# Designing a nanobody against a PemK/MazF family toxin

The target is a type II toxin-antitoxin system PemK/MazF family toxin from Gryllotalpicola.

Target sequence: MGVLAVGEIVAVDFPFTDGSRLKRRPAMVVASMTRGDAVVSYITSQPQPGSVLLPSRFVSTTGGGLPLDSFIRPEKLYTVGPSAVVRRLGEADRRVVHEVLARLRELFTPR

Starting nanobody, numbered sequentially along the chain: DVQLVESGGGLVQPGGSLRLSCAASESIASWYTVAWYRQGPGEQRELVAVITFAGTTAYADSVKGRFTISRDNAKNMVYLLMSNLRPEDTAVYYCNRNGREPWGQGTQVTVSS

Predicted starting complex, target first:
């Protein structure tokens, strides 16, 4: 797996809360790190306060895309290594990437 | 910071309709999304409806088929048309730029027989 770029939508294997199994979920890369690690924001099917609507048509289809409109939870962040990334699904439209990053900047900026 | 002023709430009987309005102090044309949220007494704020700059909408399951969000970028207005209202729709309704601070005062909707 090559270096992941900010704005890529990837399929990631996340552990269940009990640690016994993995659950495959989409996520958006929000930071690239050395040695192939990345920080990703979780993607869910449920609309929630603070979530960012990601229409499926805003994701490129080069890796199969995203079948349904989804919601990015910018604050639900994970550091993942290359072995946890199953595949690349596509790239998100620049404007949704901008909105997610703006939300993260606000989160990390004290008021 | 942007200011958002909600209006159009009130007391309505079950089955009734209301149209909520939201005036923004700056152009909304470049905003990725605008949304309506609601918060009942003792409850967490929930997303009700959202619309992207390109017109793609999404709704909470509890309001699908009954509520319609729209945006008028030329007038810097966001609307929520609520039909077939139920007592569980009682809440303070807020419009907002994708869950970001700051929040307006909201407008109270009360559905009671």

Every structure here is computed, and every verdict on binding is a prediction rather than a measurement.

## CDR2 and the target's Arg57 and Phe58

Are aspartate in place of Ala54 and alanine in place of Thr57 likely to make the binder stickier?

Prediction: yes, likely stickier. Ala54 only grazes the target's Arg57 and Phe58, whereas aspartate forms a salt bridge with the first and rests against the second. Binder position 57 loses a faint contact with the target's Leu53. The charge pair is the likelier cause, though neither swap is tried alone. This mutant becomes the template, the design that receives further swaps.

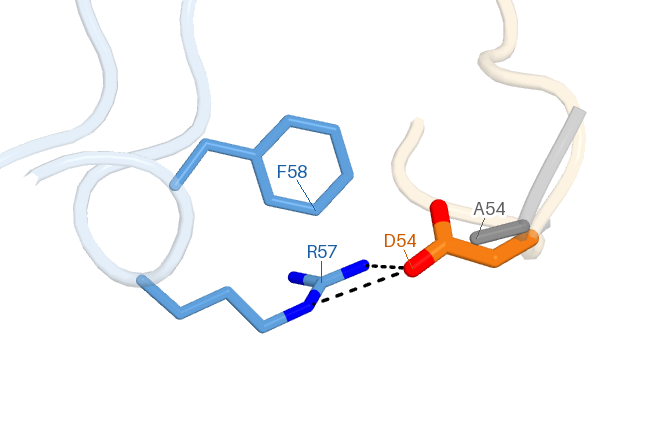
Aspartate in place of Ala54, with the old side chain gray, the new one orange and the target's Arg57 and Phe58 blue. Throughout, dashed lines are the polar contacts of just the one model drawn; the text follows the consensus of the predictions, so the two can differ.

Do valine in place of Thr33 and glycine in place of Asp54 reduce the binder's affinity?

Prediction: yes, affinity seems to fall sharply. Position 33, in CDR1, brushes the target's Leu53 either way. Glycine gives up both the salt bridge to the target's Arg57 and the contact with its Phe58, and may also loosen the loop. The template stays.

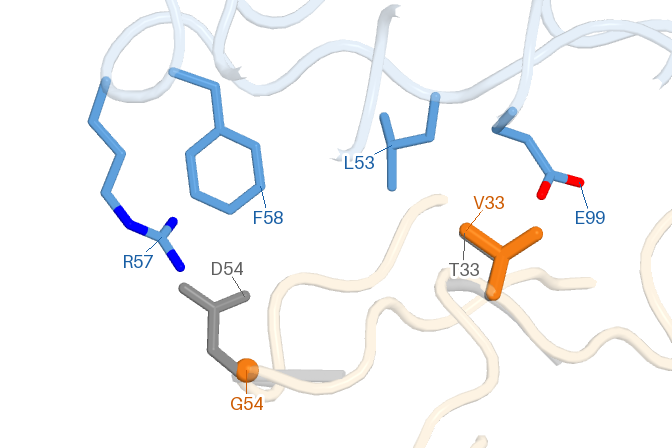
Valine in place of Thr33 and glycine in place of Asp54, with the target's Leu53, Arg57 and Phe58.

Are aspartate in place of Thr52 and alanine in place of Phe53 harmful or helpful?

Prediction: very harmful, apparently, and the mutant cannot be placed reliably on the target. In the template, Thr52 lies against the target's Leu53 and Pro55, and Phe53 against its Phe58 and Arg95. Adding a charge beside nonpolar residues and removing a ring could each be costly.

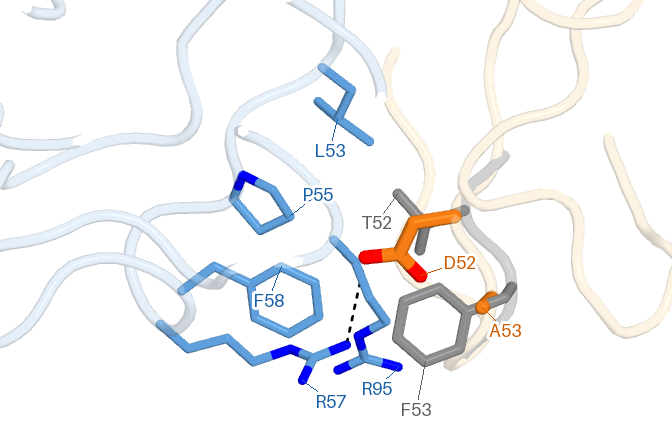
Aspartate in place of Thr52 and alanine in place of Phe53, with the target's Leu53, Pro55, Phe58 and Arg95.

If the binder had lysine in place of Tyr32 and tyrosine in place of Asp54, would the complex be more or less stable?

Prediction: much less stable, with no dependable docking position. Tyr32, in CDR1, nestles among the target's Val52, Phe58, Arg95, Val96 and Glu99 and hydrogen-bonds to its Leu53 backbone. Flexible, charged lysine probably fills that site poorly, and tyrosine at 54 cannot form a salt bridge.

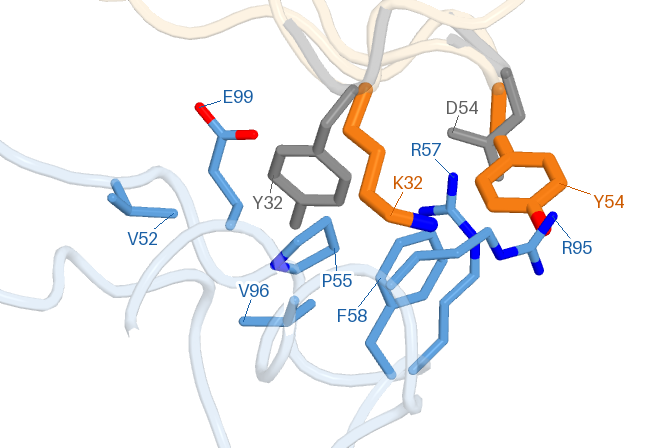
Lysine in place of Tyr32 and tyrosine in place of Asp54, laid onto the template's pose near the target's Val52, Arg57 and Phe58.

How do arginine in place of Asp54 and aspartate in place of Tyr59 look for binding?

Prediction: very poor; binding deteriorates greatly. Arginine still meets the target's Phe58 but replaces the salt bridge with a positive charge near the target's Arg57, a plausible cause. Position 59 skims the target's Pro47 before and after. The template is kept.

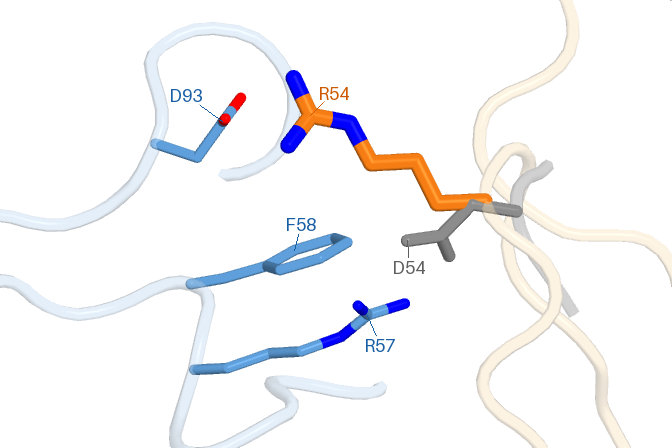
Arginine in place of Asp54, with the target's Arg57, Phe58 and Asp93.

## Binder positions 56 and 98

Are serine in place of Thr56 and tyrosine in place of Asn98 likely to make the binder stickier?

Prediction: no, likely less sticky. Serine preserves CDR2's contact with the target's Pro55 and hydrogen bond to its Arg57. In CDR3, tyrosine leans on the target's Arg103, but Asn98's hydrogen bonds to that residue and the target's Glu99 vanish. The binder's Arg100 also loses its salt bridge to that glutamate. Either swap could be responsible, and neither is kept.

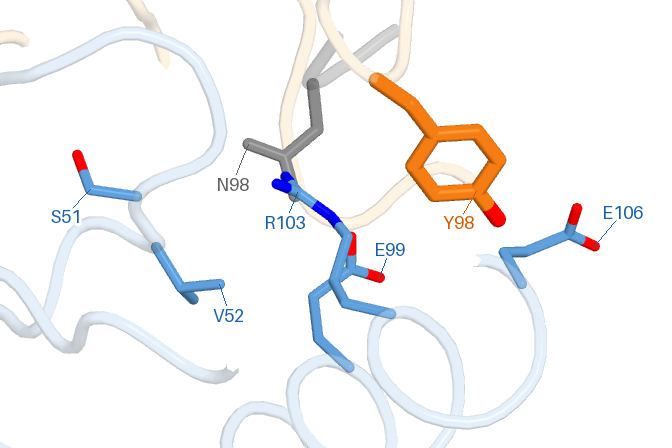
Tyrosine in place of Asn98, with the target's Glu99, Arg103 and Glu106.

Do asparagine in place of Thr56 and aspartate in place of Tyr59 reduce affinity?

Prediction: yes, affinity seems to decrease. Both positions keep their contacts, but the binder's Ala58 comes away from the target's Leu53. A small shift in CDR2 may be the cost, and the template stands.

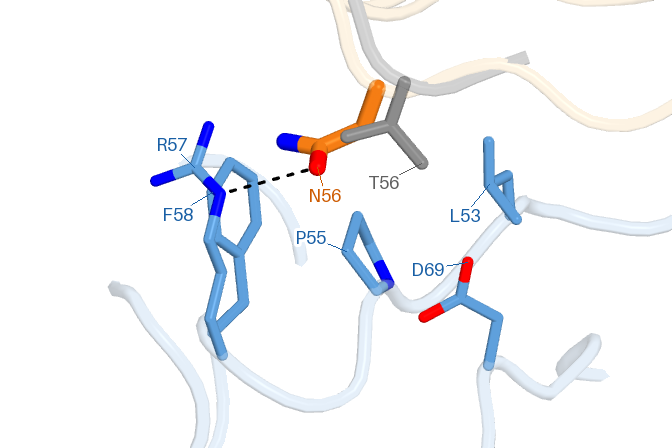
Asparagine in place of Thr56, with the target's Leu53, Pro55 and Arg57.

## CDR1 and the target's Val52 and Val96

Is serine in place of Thr33 harmful or helpful?

Prediction: helpful, apparently. Threonine only brushes the target's Leu53, and serine makes no lasting contact, so the contacts do not explain the gain. Dropping a methyl group may let neighboring Tyr32 settle better. This mutant is the new template.

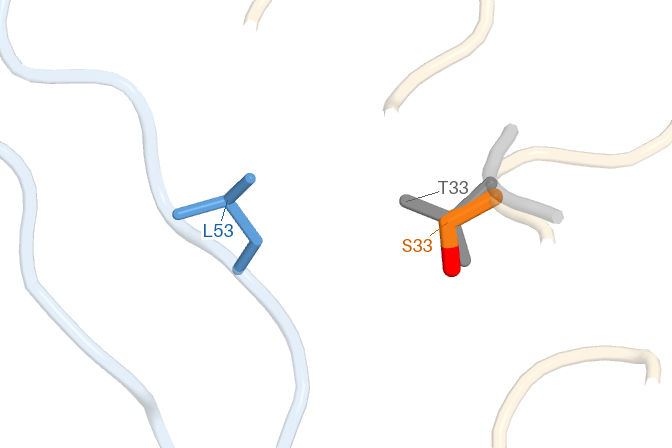
Serine in place of Thr33, with the target's Leu53.

With lysine in place of Tyr32 and leucine in place of Ala58, would the complex be more or less stable?

Prediction: far less stable, and no convincing binding arrangement emerges. The binder again loses Tyr32's ring and hydrogen bond. Its Ala58 already touches the target's Leu53 and Phe71, so leucine may also be too bulky.

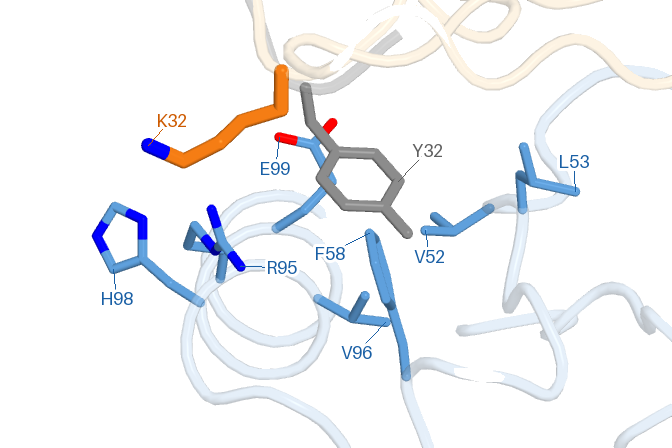
Lysine in place of Tyr32, with the target's Val52, Phe58, Arg95, Val96 and Glu99.

How do arginine in place of Tyr32 and isoleucine in place of Asn98 look for binding?

Prediction: very poor; binding drops steeply and the mutant's placement is uncertain. Arginine might seem a match for the target's Glu99, but the site also holds nonpolar side chains and the target's positive Arg95. Isoleucine, meanwhile, lacks Asn98's hydrogen-bonding amide.

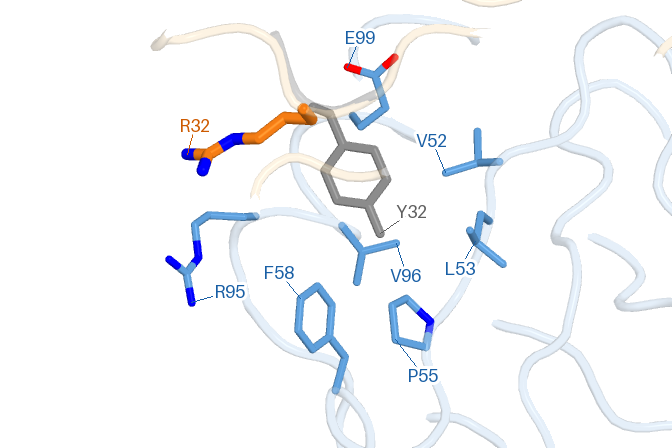
Arginine in place of Tyr32, laid onto the template's pose among the target's Val52, Phe58, Arg95 and Glu99.

Are phenylalanine in place of Tyr32 and aspartate in place of Arg100 likely to make the binder stickier?

Prediction: no, likely far less sticky. Phenylalanine keeps the ring contacts but has no hydroxyl to bond with the target's Leu53 backbone. In CDR3, aspartate forfeits salt bridges to the target's Glu99 and Glu106 and puts a negative charge near the latter. Both changes could contribute, so neither goes forward.

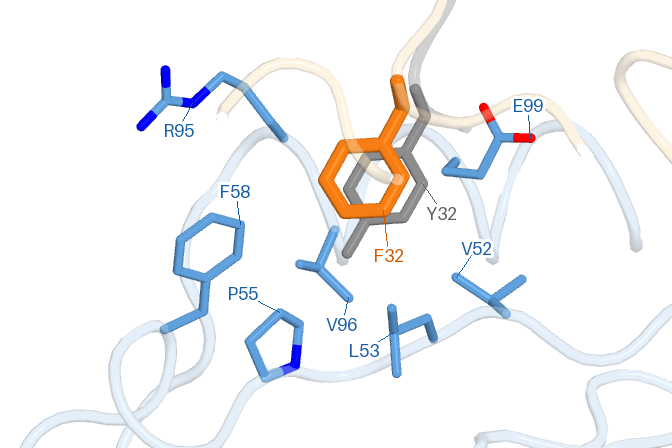
Phenylalanine in place of Tyr32, with the target's Val52, Leu53, Phe58 and Val96.

Do arginine in place of Tyr32 and leucine in place of Asp54 reduce affinity?

Prediction: yes, affinity seems to plunge, and no trustworthy pose is found. The mutant removes both Tyr32's broad contact and Asp54's salt bridge to the target's Arg57, so their shares cannot be separated. The template remains.

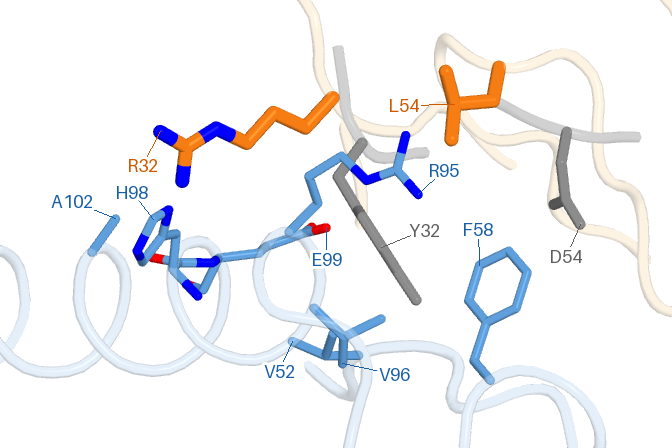
Arginine in place of Tyr32 and leucine in place of Asp54, with the target's Val52, Phe58, Arg95 and Glu99.

## Around the target's Leu53 and Glu106

Are leucine in place of Val50 and tyrosine in place of Thr56 harmful or helpful?

Prediction: very harmful, apparently. Leucine, like valine, meets the target's Leu53. Tyrosine reaches beyond the target's Pro55 to its Leu53, Arg57 and Asp69, hydrogen-bonding to the last. Yet the binder's Leu47 leaves the target's Gln48, and its Thr52 leaves the target's Pro55. Extra bulk in CDR2 may push neighbors out of position, and the mutant is dropped.

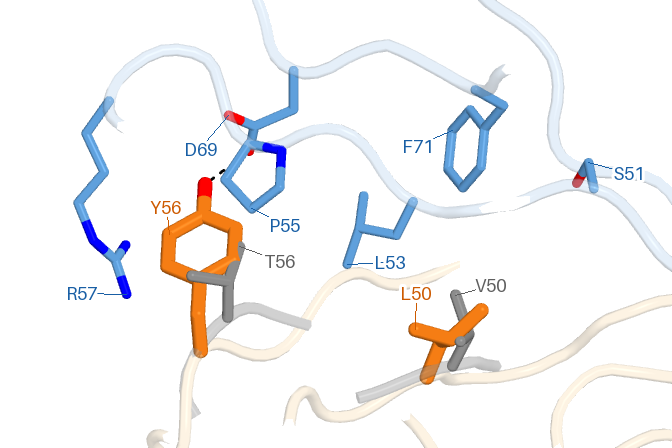
Leucine in place of Val50 and tyrosine in place of Thr56, with the target's Leu53, Pro55, Asp69 and Phe71.

If the binder had glycine in place of Ala58 and methionine in place of Arg100, would the complex be more or less stable?

Prediction: about equally stable. Glycine loosens contact with the target's Leu53 and Phe71, while methionine trades both salt bridges for simple contact with the target's Glu106. New contacts may compensate, including the binder's Val50 with the target's Phe71 and its Asp61 with the target's Gln46. Arg100's salt bridges thus look dispensable here, but the template does not change.

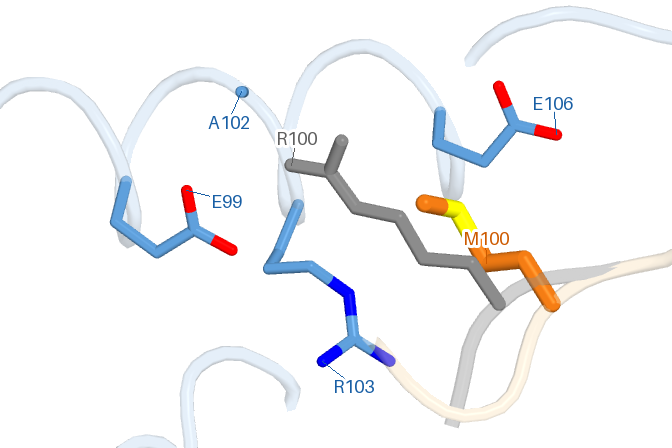
Methionine in place of Arg100, with the target's Glu99, Arg103 and Glu106.

How do isoleucine in place of Val50 and tyrosine in place of Asn98 look for binding?

Prediction: unremarkable, with binding about unchanged. Isoleucine maintains contact with the target's Leu53. Tyrosine again exchanges hydrogen bonds for contact with the target's Arg103, and the binder's Arg100 again loses its bridge to the target's Glu99. The earlier decline with this tyrosine may therefore depend on the accompanying swap. The template stays.

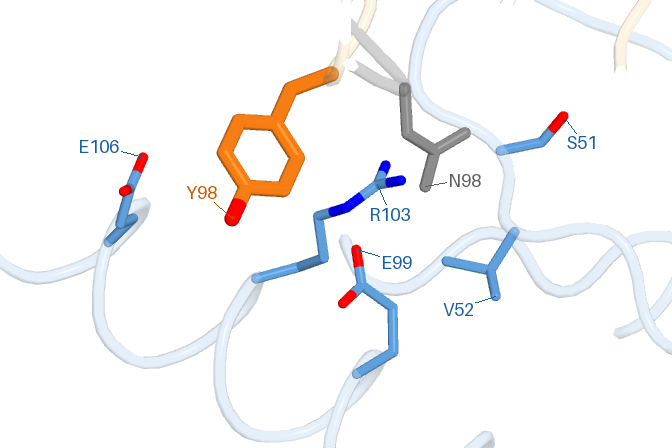
Tyrosine in place of Asn98, with the target's Ser51, Glu99 and Arg103.

## CDR2's nonpolar face and CDR3

Are valine in place of Thr52 and tryptophan in place of Phe53 likely to make the binder stickier?

Prediction: yes, likely stickier. Valine, a nonpolar counterpart of threonine, keeps the target's Leu53 and trades its Pro55 for its Phe58, a surface that should suit it. Tryptophan meets the target's Phe58 and Arg95, as phenylalanine does. The binder's Asn98 also gains a hydrogen bond to the target's Glu106. Both swaps enter the template.

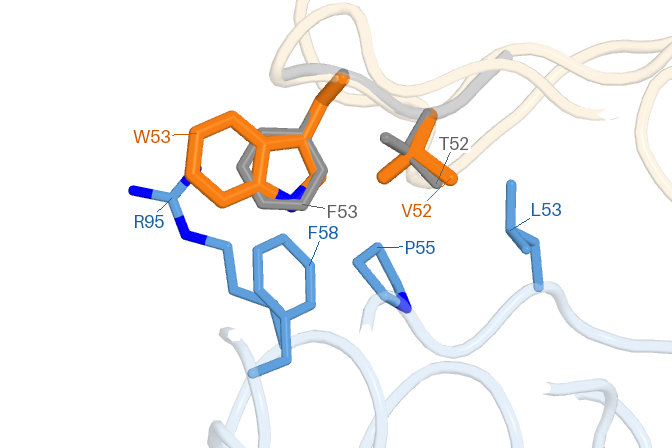
Valine in place of Thr52 and tryptophan in place of Phe53, with the target's Leu53, Pro55, Phe58 and Arg95.

Does phenylalanine in place of Trp53 reduce affinity?

Prediction: no, affinity seems steady. Either ring covers the target's Phe58 and Arg95, which points to the binder's Val52 as the source of the preceding gain. The template keeps tryptophan.

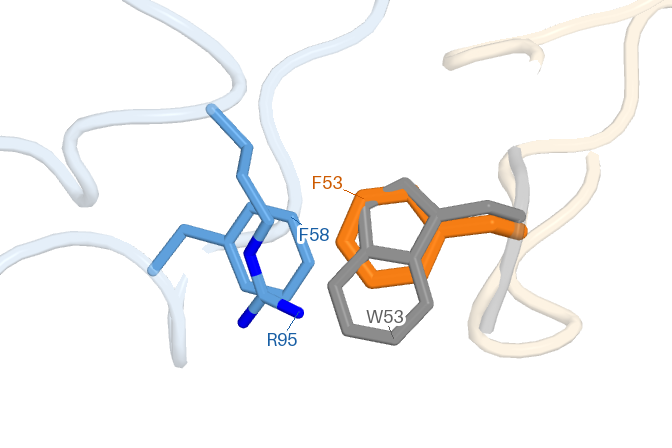
Phenylalanine in place of Trp53, with the target's Phe58 and Arg95.

Are phenylalanine in place of Trp53 and glycine in place of Glu101 harmful or helpful?

Prediction: helpful, apparently. Phenylalanine alone makes little difference, so glycine probably deserves the credit. It makes no stable contact, and Glu101's backbone hydrogen bond to the target's Arg111 disappears. However, the binder's framework Tyr37 gains a hydrogen bond to the target's Gly50 backbone, and its Thr56 reaches the target's Leu53. A more flexible CDR3 may let the binder seat better. This mutant becomes the template.

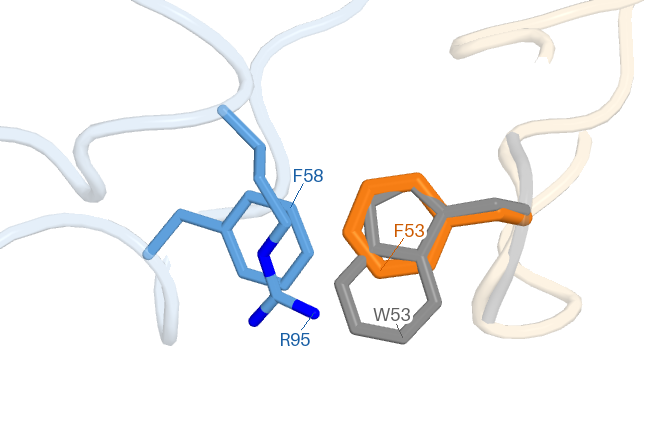
Phenylalanine in place of Trp53, beside the target's Phe58 and Arg95.

With histidine in place of Ala57 and glutamine in place of Asn98, would the complex be more or less stable?

Prediction: less stable. Histidine, like alanine, only grazes the target's Leu53, and glutamine retains the hydrogen bonds to the target's Ser51 and Arg103. The losses are in the framework, where Tyr37 leaves the target's Pro49 and Gly50, and Leu47 leaves its Gln48. Either larger side chain might nudge the binder aside, and the template is retained.

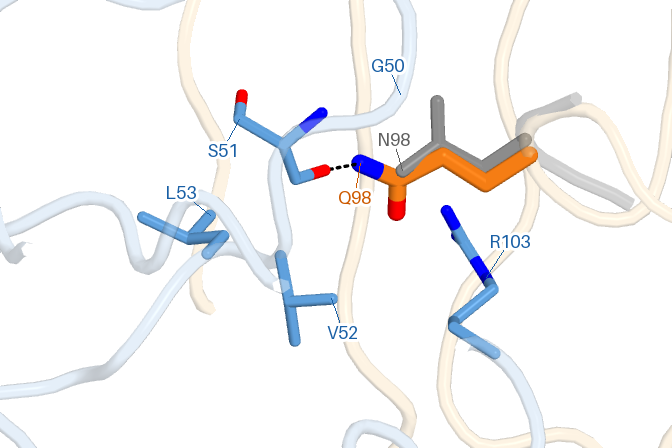
Glutamine in place of Asn98, with the target's Gly50, Ser51 and Arg103.

## The whole interface

The best design carries Ser33, Val52, Asp54, Ala57 and Gly101. It is predicted to bind far better than the starting nanobody, with a confidently modelled interface.

Final sequence: DVQLVESGGGLVQPGGSLRLSCAASESIASWYSVAWYRQGPGEQRELVAVIVFDGTAAYADSVKGRFTISRDNAKNMVYLLMSNLRPEDTAVYYCNRNGRGPWGQGTQVTVSS

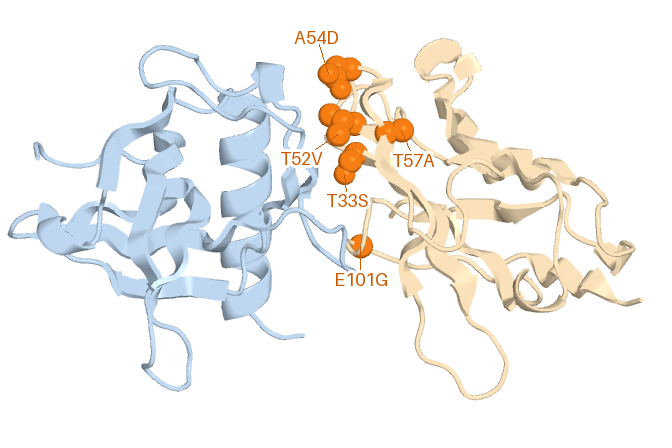
The final complex, with the target pale blue, the binder pale orange and side chains that differ from the start as orange spheres.

The predictions favor tyrosine at binder position 32, with its ring among the target's Val52, Phe58 and Val96 and a hydrogen bond to the target's Leu53 backbone. They favor aspartate at 54, facing the target's Arg57. Every mutant replacing either fares far worse, although each carries a second swap.

Around the target's Leu53, Pro55, Phe58 and Phe71, they favor a compact, largely nonpolar CDR2, with valine at 50 and 52, an aromatic ring at 53, threonine at 56 and alanine at 58. Small residues suit binder positions 33 and 101, and framework Tyr37 and Leu47 are best kept against the target's loop from Pro47 to Gly50. The binder's Asn98 and Arg100 supply polar contacts but appear more tolerant of change.

The predictions argue against positive charge at binder positions 32 and 54, negative charge at 52 and 100, and bulky side chains at 56 and 58, though all these warnings come from paired swaps.